Varying a minibinder against ApaG

The target was the protein ApaG from Brucella abortus biovar 1, modelled with this sequence: MYSAVTRGIEVTVEPFYLEVQSEPEENRYVWGYRVTIVNNSSETVQLCSRYWQITDANGHVQEVRGSGVVGKQPVLDPGDSYQYSSGCPLTTSSGVMVGRYQMKGEDGAQFEIEIPAFSLDVPEQRRTLN

The starting design was a 70-residue minibinder: SVFLNPREKEFFRTFGRLLKAATIARKHGLHDLAAEINSILLNAEFFGLEELKKELKKKGKEVREKVAQQ

Predicted complex (target, then binder):
Amino acid sequence: MYSAVTRGIEVTVEPFYLEVQSEPEENRYVWGYRVTIVNNSSETVQLCSRYWQITDANGHVQEVRGSGVVGKQPVLDPGDSYQYSSGCPLTTSSGVMVGRYQMKGEDGAQFEIEIPAFSLDVPEQRRTLN
Amino acid sequence: SVFLNPREKEFFRTFGRLLKAATIARKHGLHDLAAEINSILLNAEFFGLEELKKELKKKGKEVREKVAQQ
Repeated sequence: MYSAVTRGIEVTVEPFYLEVQSEPEENRYVWGYRVTIVNNSSETVQLCSRYWQITDANGHVQEVRGSGVVGKQPVLDPGDSYQYSSGCPLTTSSGVMVGRYQMKGEDGAQFEIEIPAFSLDVPEQRRTLN
Repeated sequence: SVFLNPREKEFFRTFGRLLKAATIARKHGLHDLAAEINSILLNAEFFGLEELKKELKKKGKEVREKVAQQ
């Protein structure tokens, strides 16, 4: 679990490998990630847009930009939280994601909050030797 | 350990089916269609479950139809 705080707004990410959706023999690896955003500030904020940078094990970089998350631009009063999940497919067995959210405060001013960098890894597999 | 709620399970099943459709498209030389599906997957965070299901229905049909034309 990975966490960052910007201006009292905490972003926590839990990545997880999705074995059922993955097929390593076809170079197909899928992770899910659960994001939790907690507004520990004294101001109401709104999540406006997101940015991700995704780097695979070969150093190939993909960028993702879009408005909102899961079709929404959630408004968070002080003490509110918002949680969503999404996925990341790679052709390599590891990678890194990092990003930012664009937020809007009570005065309409926009600012960015950090999404912590997190690794995408295939869990250690133990084999019984015969 | 990873525990998925029912909505997450449905989301990732839908995600996996789109990914499989992209694989099928690519194996049949439908590279533009595979790239379209991969773009949807990279933007899955924007779509949410219901919109991702709509994309699966649309792209799944398109892959089947174009493969049948070969």

The site lay across the target's beta strands and neighbouring loops. The binder's first helix set F11, F12 and F15 against a surface running from target F16 and L18 to P89, flanked by salt bridges from binder E8 to target R34 and from binder K27 to target E26. The second helix and the loop after it reached target R50, Q62 and V70.

All structures and outcomes here were computed, and none has been tested experimentally. Each step made substitutions in the binder and was compared with the parent sequence, the best design up to that point.

Step 1 changed L to F at position 4, R to E at position 13 and F to V at position 46. Binder L4 had rested on target F16, R13 had grazed target Q21, and F46 had met target S67 and the G71 backbone. Predicted binding was stronger, and this became the parent sequence. F4 reached target L18 as well, while V46 had no steady partner. Binder N38 and N43 gained hydrogen bonds to target Q62 and R50, so the second helix may have settled better, though no single substitution could be credited.

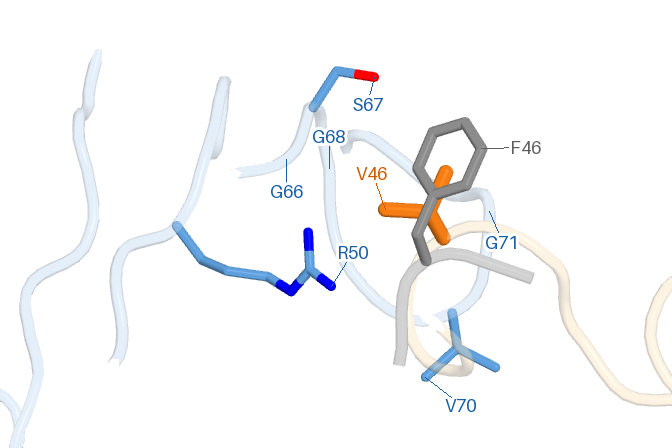
F to V at position 46 near target S67 and G71, with the old side chain gray, the new one orange and target residues blue. Only one of the repeated predictions is pictured each time, with dashes for its possible hydrogen bonds; only those that persist from model to model count as bonds in the text.

Step 2 combined F to N at position 11, N to W at position 43 and E to V at position 45. F11 had covered target S86, while N43 had formed a hydrogen bond and E45 a salt bridge with target R50. Predicted binding was far weaker, and the binder could not be placed reliably. Losing an aromatic ring along with polar partners for the arginine may have been too much.

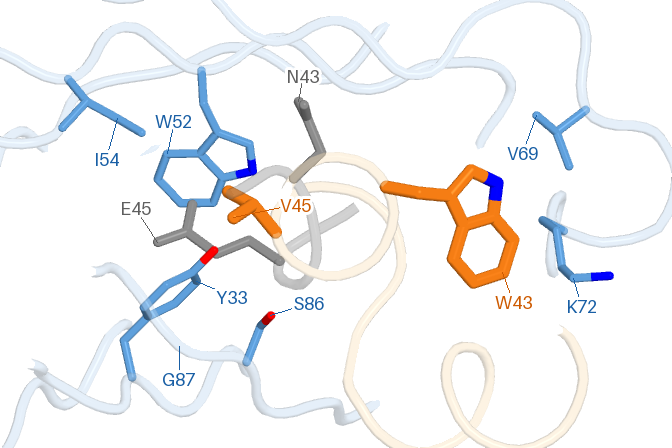
E to V at position 45 and N to W at position 43, with the parent overlaid on the variant, near target Y33, W52 and S86.

Step 3 tried E to G at position 45, removing a side chain that paired with target R50 and lay against V69, V70, Y84 and S86. Predicted binding hardly moved, and the parent sequence stayed. The glycine backbone hydrogen-bonded to target S86, and the salt bridge appeared dispensable.

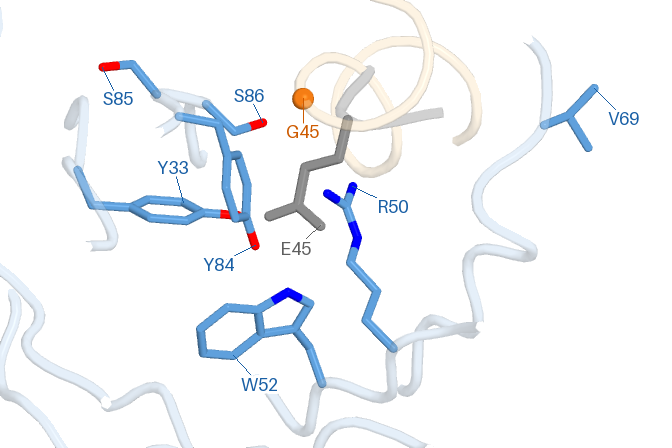
E to G at position 45, among target R50, V69, Y84 and S86.

Step 4 made V to Y at position 2, F to N at position 12, K to Y at position 27 and G to F at position 48. V2 had touched target F16, and F12 had nestled among target F16, L18, G32 and S86. K27 had paired with target E26, and G48 had skimmed target V70. The result was much weaker predicted binding, with no dependable placement. Putting a small polar amide in F12's largely nonpolar seat was a plausible cause, but was not tested alone.

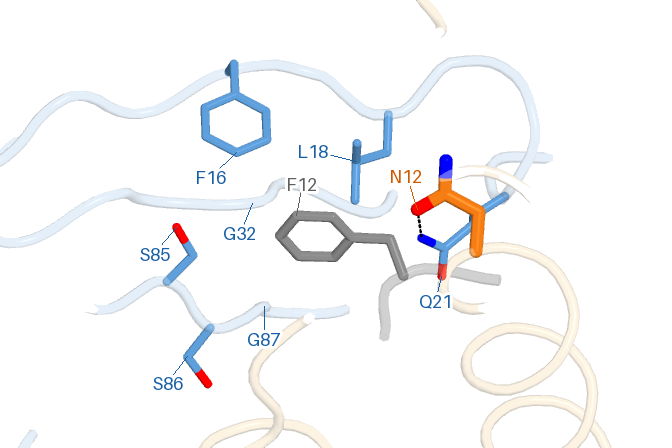
F to N at position 12, facing target F16, L18, G32 and S86.

Step 5 changed A to S at position 44, a loop residue in faint contact with target V70 and S86. Predicted binding strengthened slightly, and the substitution was carried forward. S44 made a backbone hydrogen bond to target S86, which may have steadied the loop against that strand.

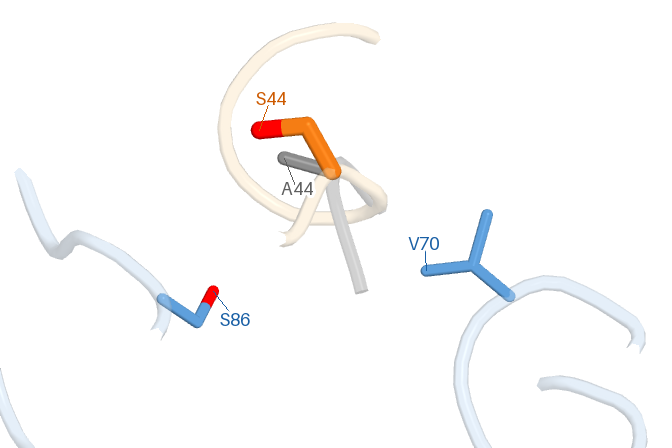
A to S at position 44, beside target V70 and S86.

In step 6 the substitution was F to Y at position 3, whose backbone hydrogen-bonded to target R34. Predicted binding was essentially unchanged, so F3 remained. Tyrosine made the same bond, as might be expected for a contact that does not use the side chain.

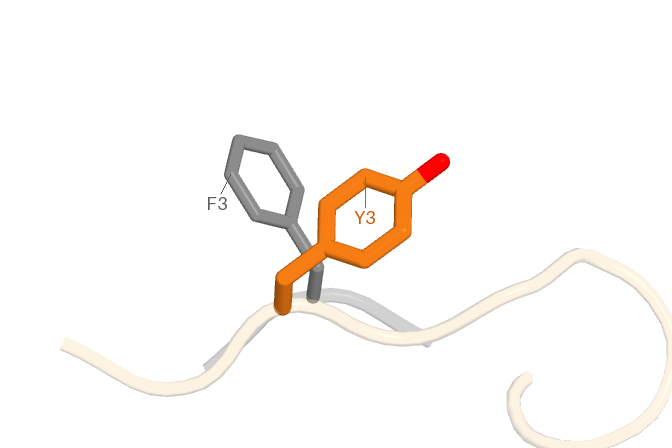
F to Y at position 3, with no target residue near enough to draw.

Step 7 brought T to W at position 23, L to M at position 41 and N to V at position 43. T23 and N43 had hydrogen-bonded to target R28 and R50 respectively, and L41 had brushed target G87. The variant was set aside with weaker predicted binding. W23 lay against target E26 and R28, M41 met target P89, and V43 held target R50 through its backbone. The added packing perhaps failed to repay the loss of polar side chains and of binder F4's contact with target F16 and L18.

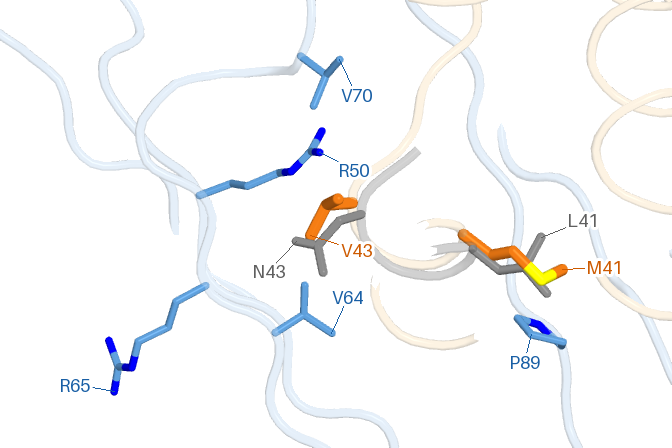
N to V at position 43 and L to M at position 41, near target R50, V64 and P89.

Step 8 tested E to S at position 45, where the glutamate now leaned on target V69 and V70. Predicted binding weakened sharply, even though the serine formed hydrogen bonds with target R50, V70 and S86. Elsewhere, binder V46 lost its backbone pairing with target S85, binder N38 let go of target Q62, and binder R26 approached the like-charged target R28. Since glycine had been tolerated earlier, this rearrangement seemed a likelier cause than the missing carboxylate.

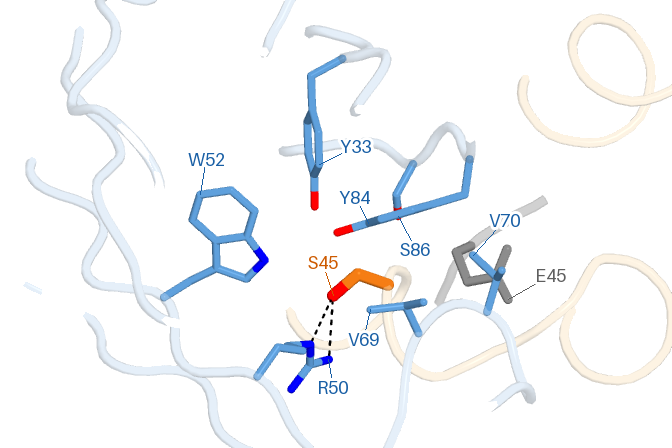
E to S at position 45, with target R50, V70 and S86.

Step 9 changed G to L at position 16, S to N at position 44 and V to N at position 46. G16 had only just reached target Q21, while S44 and V46 had made backbone hydrogen bonds to target S86 and S85. Predicted binding came out far weaker. L16 pressed on target Q21, N44 bonded to target S86 and G87, and N46 turned to target R50. The whole binder shifted, suggesting that the extra bulk or the altered loop did not fit the earlier arrangement.

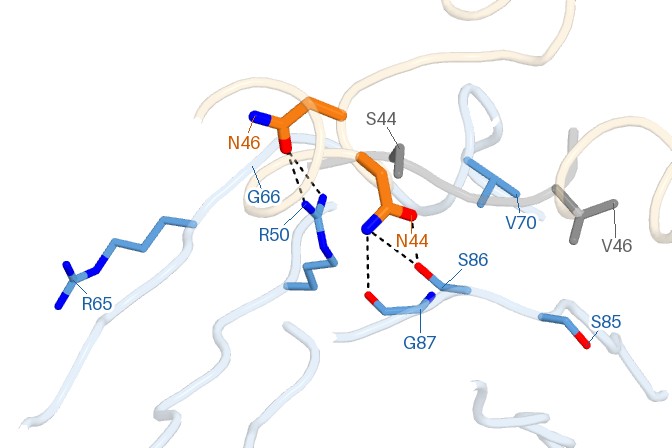
S to N at position 44 and V to N at position 46, near target R50, S85, S86 and G87.

Step 10 joined F to W at position 15, G to Q at position 16, S to T at position 44 and E to L at position 45. F15 had sat on target V30, G87, C88 and P89. G16 had been close to target Q21, S44 bonded to target S86, and E45 against target V69 and V70. Predicted binding was much weaker, and no trustworthy complex emerged. Tryptophan may have been too large for F15's seat, though the other substitutions could also have been responsible.

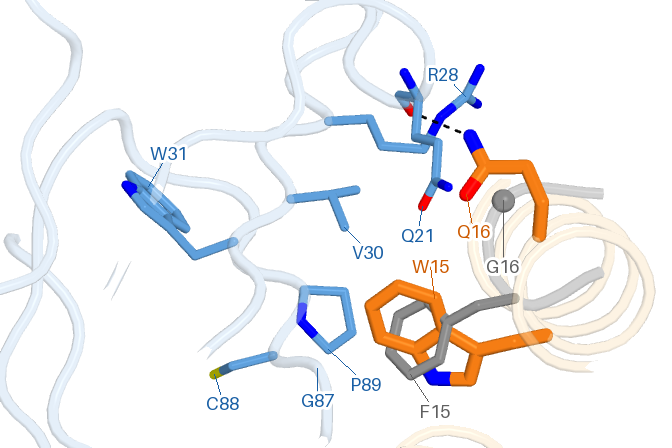
F to W at position 15 and G to Q at position 16, near target Q21, V30 and P89.

Step 11 made T to Y at position 23, replacing a hydrogen-bond partner of target R28. Predicted binding stayed level, and threonine was retained. The ring lay along target E26 and R28, apparently a fair trade. Binder F4 again left target F16 and L18, with binder F3 covering both, so neither that departure nor an aromatic ring at position 23 was necessarily costly.

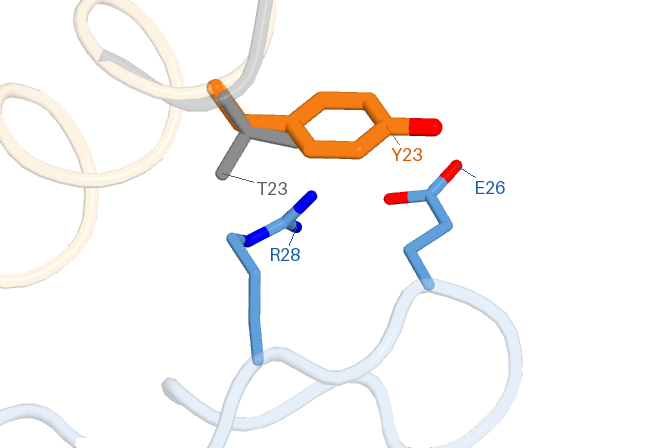
T to Y at position 23, beside target E26 and R28.

Step 12 tried E to R at position 13, at the fringe of target Q21. There was no appreciable change in predicted binding, and the parent sequence stood. Arginine was just as peripheral, probably explaining why reversing the charge mattered so little.

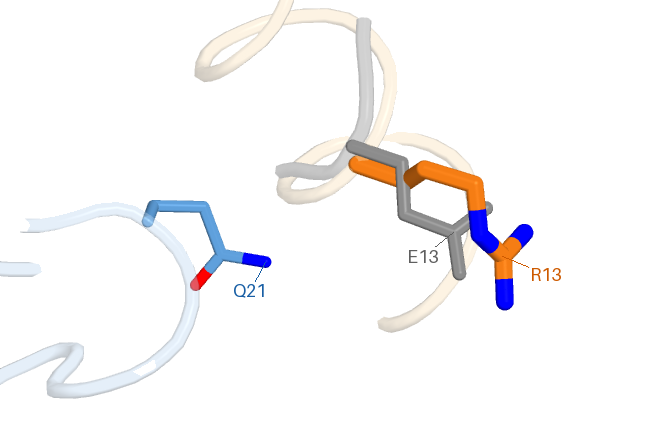
E to R at position 13, near target Q21.

Step 13 combined V to D at position 2, F to L at position 11 and S to H at position 44. V2 had contacted target F16, and the other two target S86. Far weaker predicted binding followed. D2 found no lasting partner, L11 moved to target S85, and H44 bonded to target S86 and G87. Binder F12 also slipped off target F16 and S86, so lost hydrophobic packing may have outweighed the new polar contacts.

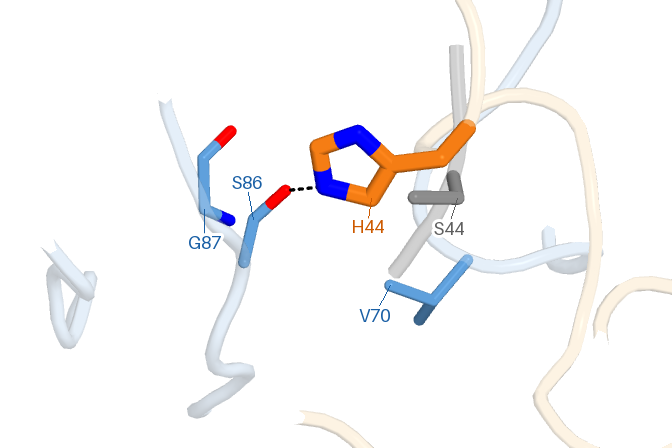
S to H at position 44, with target V70, S86 and G87.

Step 14 made V to L at position 2, F to Y at position 3, F to W at position 4 and F to M at position 47. Between them, the first three had engaged target F16, L18 and R34, and F47 had rested on target Y84. Predicted binding became much weaker. W4 lay on target F16 and R34, while the other new residues made little or no contact. Binder E8 lost its salt bridge to target R34, possibly disturbed by the bulky indole.

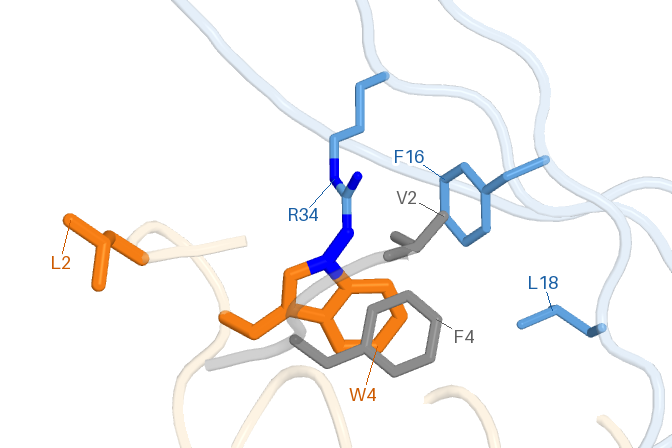
F to W at position 4 and V to L at position 2, near target F16, L18 and R34.

Step 15 changed L to A at position 19, shortening a side chain that lay against target R28 and P89. Predicted binding was stronger, giving a new parent sequence. Alanine made only light contact with target R28 and V30, while binder F12 gained target S85. The smaller residue may have let the helix seat more comfortably, although the contacts alone did not establish this.

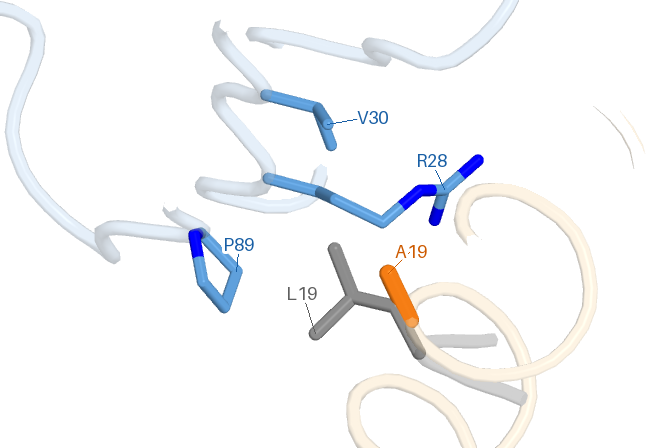
L to A at position 19, facing target R28, V30 and P89.

Step 16 brought F to L at position 4, E to R at position 13, N to H at position 43 and E to G at position 45. F4 had covered target F16 and L18, E13 had grazed target Q21, N43 had bonded to target R50, and E45 had touched target V69 and V70. With slightly stronger predicted binding, all were carried forward. L4 kept target F16, and R13 and G45 made only glancing contacts. H43 held target R50 through its backbone, lay on V64 and bonded to the R65 backbone, making it a plausible but unproven source of the gain.

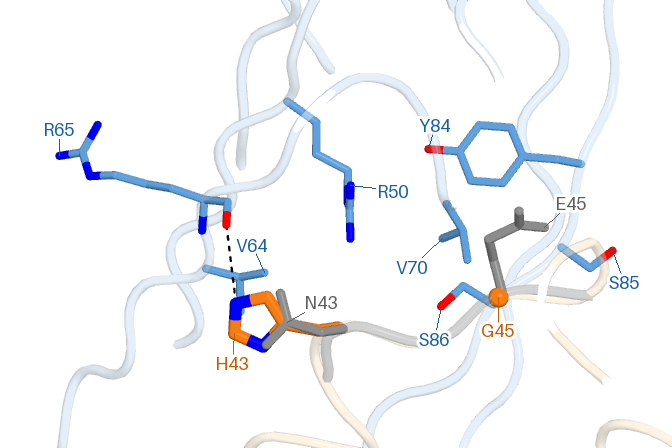
E to G at position 45 and N to H at position 43, near target R50, V64, R65 and V70.

Step 17 tested F to D at position 47, where the ring sat among target K72, Y82 and Y84. Predicted binding was about the same, and F47 stayed. Aspartate kept contact with target K72 and hydrogen-bonded to Y82, so polar interactions seemingly made up for the lost ring.

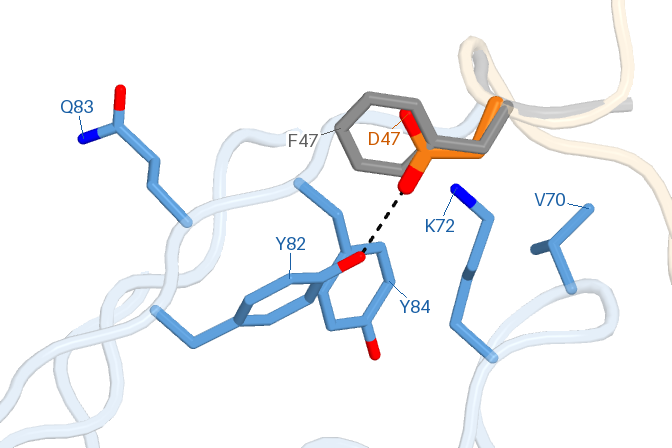
F to D at position 47, among target K72, Y82 and Y84.

Step 18 changed D to E at position 32, A to K at position 35 and G to S at position 45. The first two had no regular target partner, and G45 had skimmed target V70, S85 and S86. Predicted binding held steady, and the parent sequence was kept. Binder E32 and K35 stayed out of the interface, and S45 touched target V70. The contrast with step 8 suggested that serine's effect here depended on the surrounding sequence.

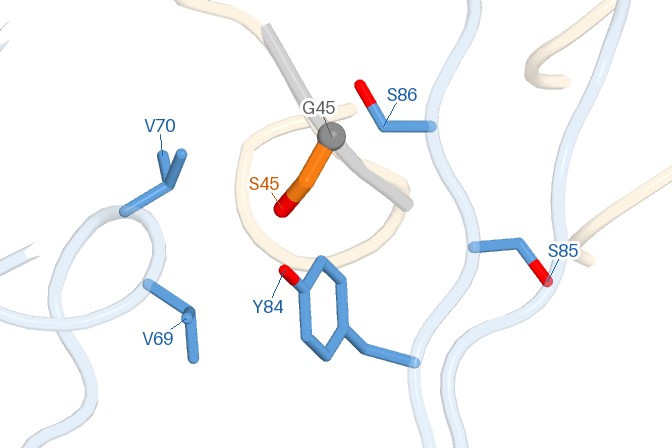
G to S at position 45, near target V70, S85 and S86.

The best design was the one from step 16, with far stronger predicted binding than the start and a confidently modelled interface. It differed from the start by A19, H43, S44, G45 and V46: SVFLNPREKEFFRTFGRLAKAATIARKHGLHDLAAEINSILLHSGVFGLEELKKELKKKGKEVREKVAQQ

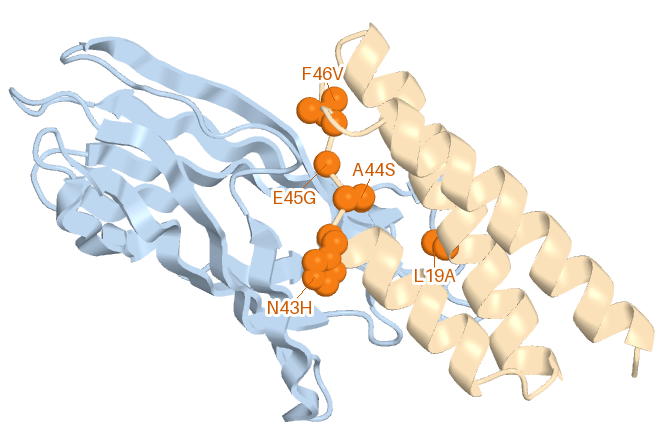
The whole final complex, with the target pale blue, the binder pale orange and side chains that differ from the start as orange spheres.

For this target, the predictions favored a first helix with phenylalanines at binder positions 11, 12 and 15, covering the surface from target F16 to P89. Every variant that replaced one had far weaker predicted binding, though always alongside other substitutions. Around that core, the best design kept nonpolar V2 and L4 on target F16, acidic E8 opposite target R34 and basic K27 opposite target E26. The clearest individual preferences were alanine over leucine at position 19 and, slightly, serine over alanine at position 44.

On the other side, the favored design laid L42 across target I54, V64 and P89, put H43 by target V64 and R65, and joined the backbones of S44 and V46 to target S86 and S85. Binder positions 13 and 47 tolerated very different side chains, while position 45 accepted glycine but took serine in only one of two settings. The predictions argued for caution with larger residues at binder positions 16 and 44, and against gaining new hydrogen bonds at the expense of the aromatic core or the loop's backbone pairing.